Student: The target is a plant UBC core domain-containing protein: MKWKCHIPGKQATDWEGGFYPLTMEFSEDYPTKPPKCKFPAGFFHPNIYPSGTVCLSILNEDEGWRPSITIKQLLLGIQELLDTPNPGSPAQSDAFVLFTQQKAEYVKKVKRQAASYPPPS

The starting binder is a nanobody: QVQLVESGGGLVQAGGSLRLSCAASGATSRIYMMTWFRQAPGKEREFVAAVEWSDGTTTYLPSVKGRFTISRDNAKNTVYLQMSSLKPEDTAVYYCGGHWRDYSDSDYYRKYWGQGTQVTVSS

Predicted complex (target, then binder):
Amino acid sequence: MKWKCHIPGKQATDWEGGFYPLTMEFSEDYPTKPPKCKFPAGFFHPNIYPSGTVCLSILNEDEGWRPSITIKQLLLGIQELLDTPNPGSPAQSDAFVLFTQQKAEYVKKVKRQAASYPPPS
Amino acid sequence: QVQLVESGGGLVQAGGSLRLSCAASGATSRIYMMTWFRQAPGKEREFVAAVEWSDGTTTYLPSVKGRFTISRDNAKNTVYLQMSSLKPEDTAVYYCGGHWRDYSDSDYYRKYWGQGTQVTVSS
């Protein structure tokens, strides 16, 4: 089962103005197992794999996933992750290098991405 | 079952060199990325270096760039951390980490950690 939704960029952050598509895939083992959450392939963020898969502890059955975690909590956690990257979980080299070594260039790419995902008119 | 085993830690004088190894076993055809982290007493675990398994792309913590080199041997499923110009600030437990593509869904990844190896740099 797949749900399509969007994660809005949080106000007063470099992600503001973006409306980022997210798919949530629920297996037959949900809620024992977390849903698989993906942004578009190639999405720019230090904790998003090249496939678009979100690397977040509450989405990992071996880390912080609990069956009591609600969909709303997941979506809020993913929104928070956008502006608060985890430096302990590199999932793609490009964004992670910029985030850690070239913050001005990182911010430019985040804002360029936000402009490419405008909210529907 | 995926296992990561670090070796090569020890005591070294400032300015010296040390080479860490991490041998991976289990589902090694699905390795996406291997990493090194370190944790000093009373501090949070800190990213040190990463290498993408297929193309060898490397990433480094800024404070170690130019002194440390991560490399891989795909045939032996082993990642290395060559450390040179070591400083007392590099003293920590060094952990090998890895990201594997999932068996049934290659868009999903699983993370694994080794047990760590102690590196002590005396002044």

Where do they meet?

Tutor: The nanobody covers target loop residues around Y49 and P90, flanked by strand lysines K36 and K38, loop residue E63, and a helix spanning S93 to Q101. Numbering is sequential along each chain, not an antibody scheme. All structures and outcomes here are computed, with no experimental confirmation.

Student: The first trial makes binder mutations D105E and R110H in CDR3. D105 forms a salt bridge with target K36, and R110 with target D62. What happens?

Tutor: The pair is predicted to weaken binding, so the start remains the working design. Neither replacement holds a steady contact, and losing the bridges probably explains the cost.

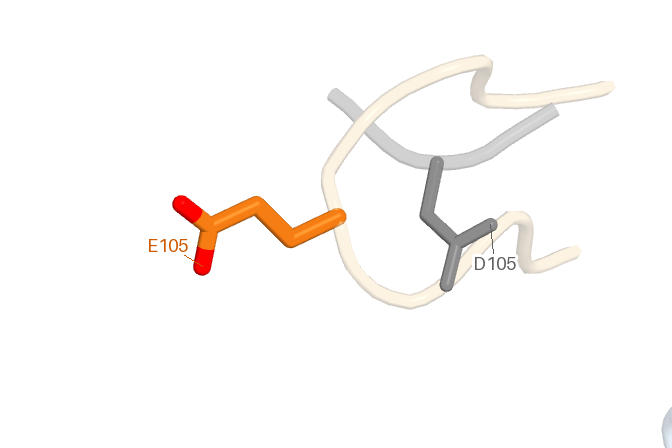
D105E is shown with the old binder overlaid on the new pose, old side chain gray and new orange, with no target residue (otherwise blue) near enough to draw. Here and below, any dashes link polar atoms that lie close in one sampled model; some don't hold up in repeat predictions, and the text doesn't count them.

Student: What about H99F and Y108I? In CDR3, H99 hydrogen-bonds to target Y49 and the P90 backbone, while Y108 rests against target K36.

Tutor: This is inferior by the score. I108 still touches K36, and F99 meets Y49 and P90, but its ring cannot make histidine's hydrogen bonds, a plausible cause.

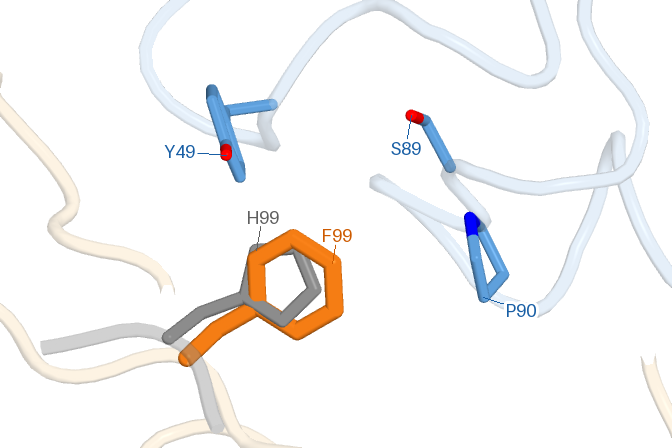
H99F is shown with target Y49, S89 and P90.

Student: And Y32R with D107Y? CDR1's Y32 contacts target Y49, P50 and A91; CDR3's D107 bridges to target K38.

Tutor: They are predicted to be very damaging. No reliable binding pose emerges, so contacts cannot explain it, though removing an acid beside target lysines may contribute.

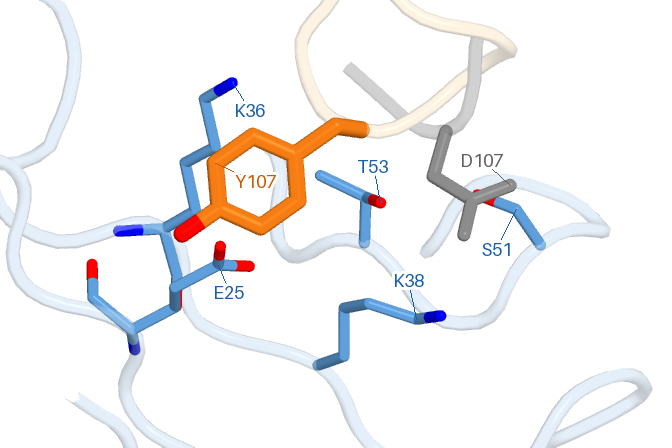
D107Y is overlaid on the earlier pose near target K36, K38 and S51.

Student: Next come E52Y, Y108V and R110L. CDR2's E52 hydrogen-bonds to target S93, while Y108 and R110 meet target K36 and D62.

Tutor: These are predicted to strengthen binding, and all enter the working design. Y52 lies against target P90, Q92 and S93 and hydrogen-bonds to the P90 backbone. V108 only grazes K36 and L110 has no steady partner, so tyrosine's broader contact is the likeliest benefit, though it is not isolated.

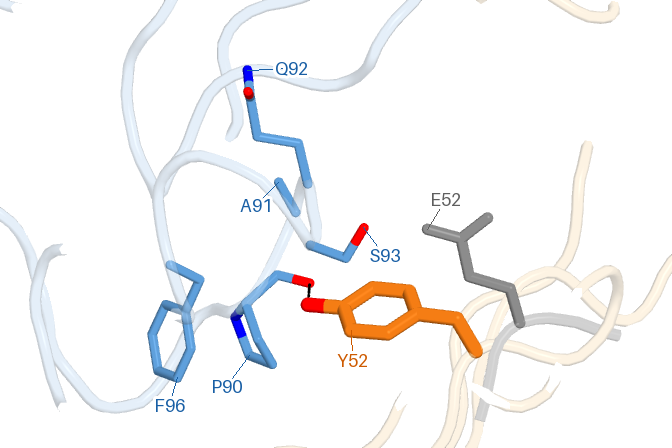
E52Y is shown with target P90, Q92 and S93.

Student: What of Y32H and T57Q? Y32 touches target Y49, P50 and A91, and CDR2's T57 touches target S93.

Tutor: They are expected to enhance affinity, and both join the working design. H32 keeps the hydrogen bond to the A91 backbone, Q57 also reaches target V97, and binder D55 gains a hydrogen bond to S93. Fuller coverage of the helix may be responsible.

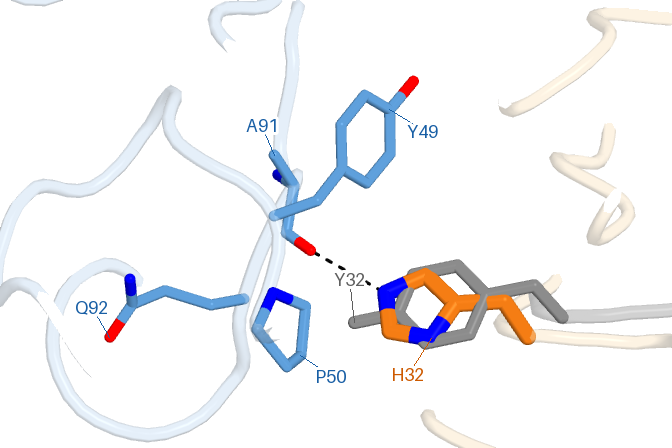
Y32H is shown with target Y49, P50 and A91.

Student: Suppose H32Y accompanies K111F? H32 sits against target Y49 and P50; CDR3's K111 pairs with target E63.

Tutor: That is far inferior by the score. Y32 still bonds to target A91, but F111 finds no lasting partner, and binder D55 loses its bond to target S93. Since earlier designs accommodated Y32, the missing salt bridge is the stronger suspect.

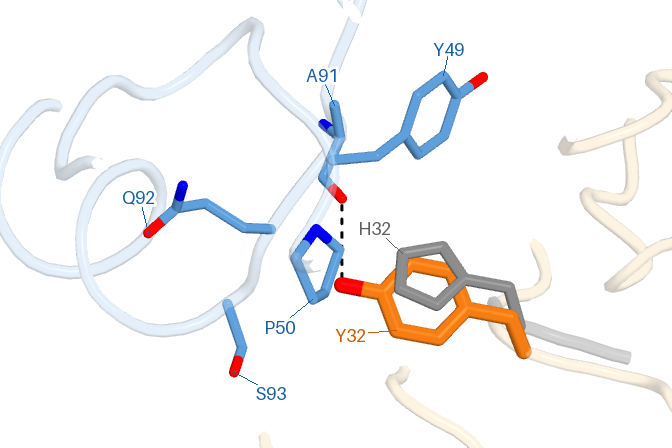
H32Y is shown with target Y49, P50 and A91.

Student: How do Y52T, D105S and K111F fare? Y52 covers target P90, Q92 and S93, while the others bridge to target K36 and E63.

Tutor: They are predicted to weaken binding greatly. The binder cannot be placed confidently, perhaps because an aromatic contact and both charges disappear together.

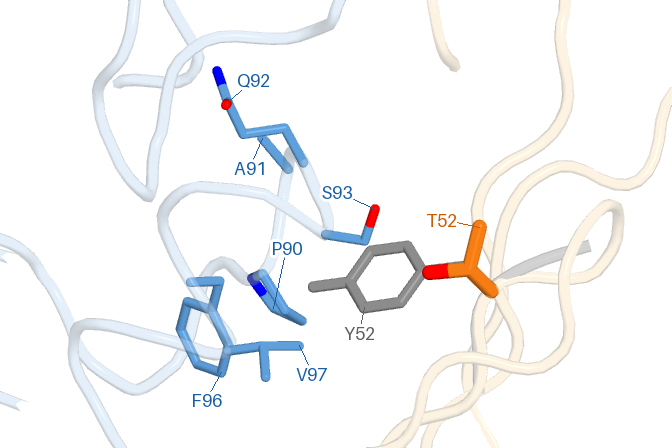
Y52T is overlaid on the earlier pose near target P90, Q92 and S93.

Student: And Y52L, Y109F and K111R? Y52 bonds to the target backbone, CDR3's Y109 leans on target Y49, and K111 pairs with target E63.

Tutor: They are expected to reduce affinity sharply. There is no dependable pose to explain why, but keeping a ring at 109 and a positive charge at 111 is not enough here.

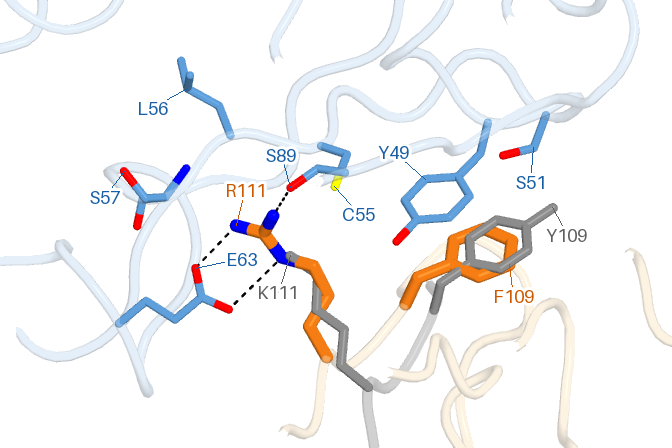
K111R and Y109F are shown with target Y49, C55 and E63.

Student: What if Y52L comes with T58N and D107Q? Y52 covers target P90, CDR2's T58 grazes target V97 and Q101, and D107 now bridges to both target K36 and K38.

Tutor: The combination is predicted to be highly damaging, and the pose is uncertain. Leucine lacks tyrosine's hydroxyl and glutamine lacks aspartate's charge; either could matter.

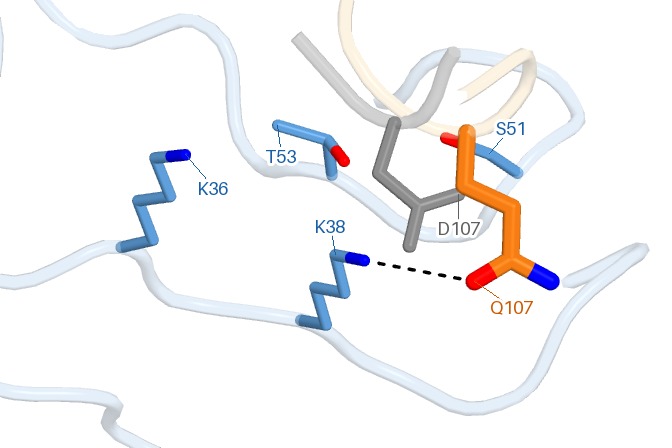
D107Q is shown with target K36, K38, S51 and T53.

Student: Then H32L and D55T? H32 hydrogen-bonds to the target's A91 backbone, and CDR2's D55 to target S93, near acidic D94.

Tutor: This is much inferior by the score. L32 touches only target Y49, T55 has no stable contact, and binder Y52 loses target P90. New contacts form elsewhere, but apparently do not compensate.

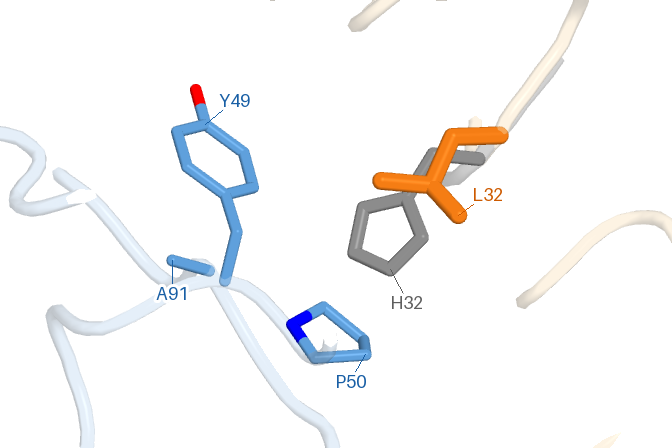
H32L is shown with target Y49, P50 and A91.

Student: What about S106H and D107S? In CDR3, S106 has no regular partner, while D107 engages both target lysines.

Tutor: They are predicted to weaken binding. H106 stays unengaged, and S107 hydrogen-bonds to target K38, probably a poor substitute for the salt bridges.

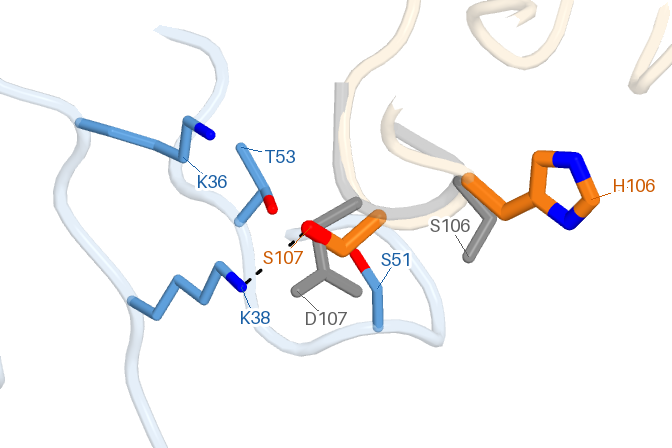
D107S and S106H are shown with target K36, K38, S51 and T53.

Student: Consider D107E, Y109D and K111R. The old residues meet the target's lysines, Y49 and E63, respectively.

Tutor: These are expected to reduce affinity greatly, and no trustworthy pose results. Charges at 107 and 111 are preserved, so their altered shapes, or an acid replacing the ring at 109, may be at fault.

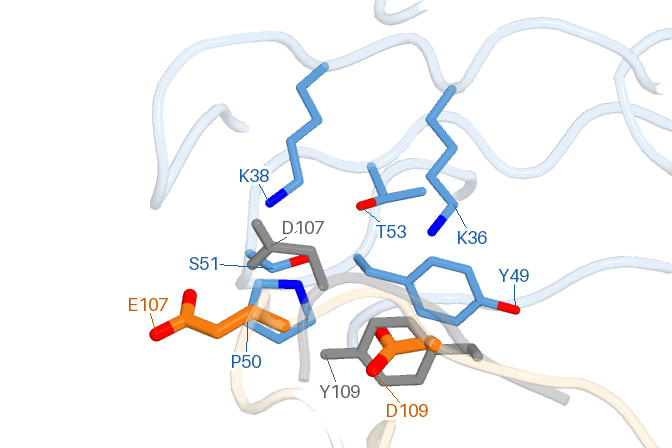
D107E and Y109D are shown with target K36, K38 and Y49.

Student: And D107N with Y109N, at those same contacts with the target's lysines and Y49?

Tutor: They are predicted to be severely damaging. The binder's placement is unresolved, but asparagine supplies neither a charge nor an aromatic face, which may explain it.

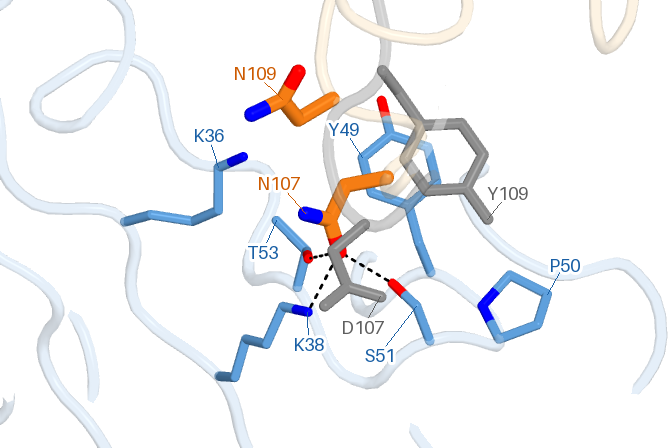
D107N and Y109N are shown with target K36, K38 and Y49.

Student: How about A50L and S106K? CDR2's A50 just brushes target P90, and S106 lacks a steady contact.

Tutor: The variant is far inferior by the score, with no reliable pose. Leucine might crowd P90, or the new lysine might repel the target's lysines, but both ideas are conjecture.

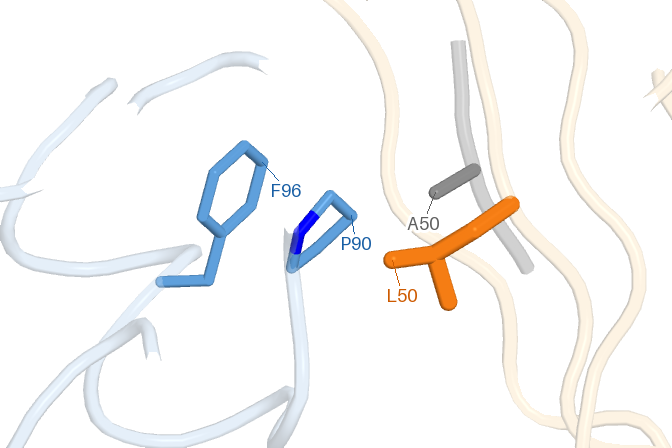
A50L is shown with target P90 and F96.

Student: What do S106G and Y109H do? S106 is unengaged, and Y109 lies against target Y49.

Tutor: They are expected to reduce affinity. G106 remains unengaged, H109 only skims target Y49 and N60, and binder D107 fits less closely against the target lysines. A smaller ring or a looser loop could be responsible.

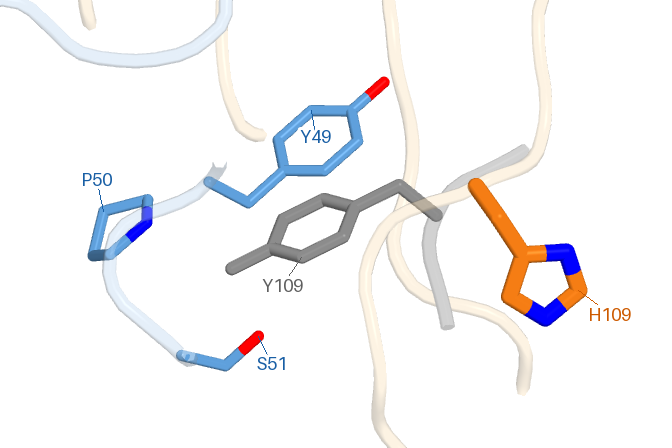
Y109H is shown with target Y49, P50 and S51.

Student: And T35N with D105L? CDR1's T35 lightly touches target P90, while D105 bridges to target K36.

Tutor: They are predicted to weaken binding substantially. N35 remains marginal, L105 scarcely reaches K36, and binder D107 loses its close fit there. The lost charge pair is the likely cause.

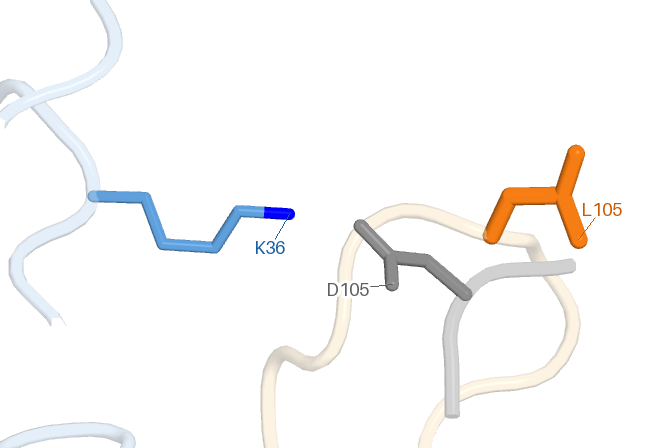
D105L is shown with target K36.

Student: What about Q57F, H99N and D107H? Q57 touches target S93 and V97, H99 bonds to target Y49, and D107 holds the target lysines.

Tutor: They are predicted to be very damaging. Three parts of the interface change at once, and without a credible pose the contacts cannot assign blame.

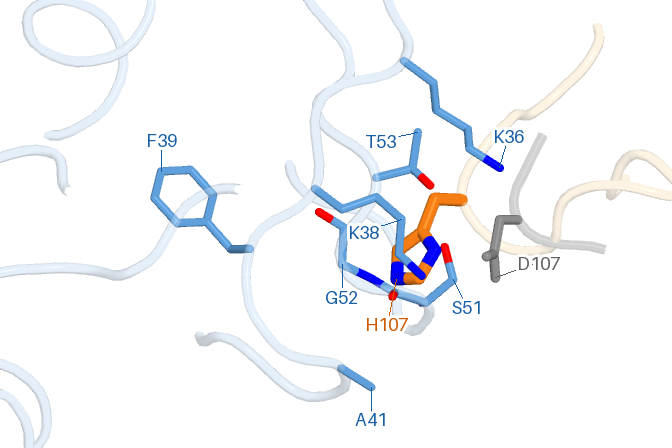
D107H is overlaid on the earlier pose near target K36, K38 and T53.

Student: Which design is best overall?

Tutor: The working design from the fifth trial, carrying Y32H, E52Y, T57Q, Y108V and R110L. It is far superior to the start by the score, with a confidently predicted interface.

Its sequence is: QVQLVESGGGLVQAGGSLRLSCAASGATSRIHMMTWFRQAPGKEREFVAAVYWSDGQTTYLPSVKGRFTISRDNAKNTVYLQMSSLKPEDTAVYYCGGHWRDYSDSDVYLKYWGQGTQVTVSS

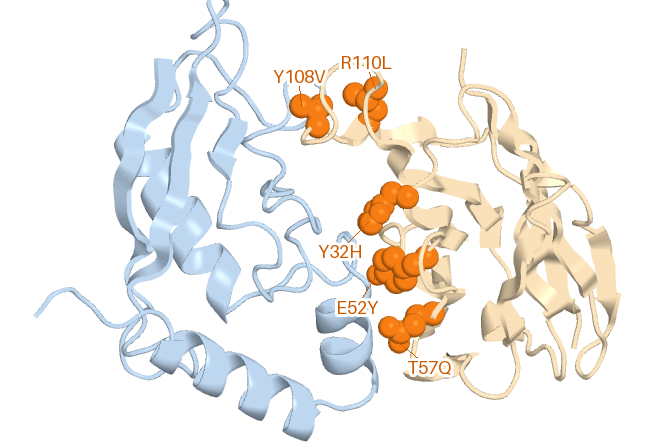
The whole final complex shows the target pale blue, the binder pale orange, and side chains differing from the start as orange spheres.

Student: So what does this target want from a binder?

Tutor: The predictions favor complementary charges in CDR3: aspartates at 105 and 107 facing target K36 and K38, and lysine at 111 facing target E63. They also favor rings that can hydrogen-bond: binder H32, H99 and Y109 around target Y49, and binder Y52 along target P90 to S93. Binder D55, Q57 and T59 present polar side chains to the helix, while framework F37 and F47 cover target G88, P90 and F96. Binder positions 108 and 110 appear more permissive.

The predictions argue against neutralizing those CDR3 charges, swapping those rings for small or aliphatic side chains, or assuming that a same-charge substitution is safe. Because every trial combines mutations, each single-position preference remains an inference.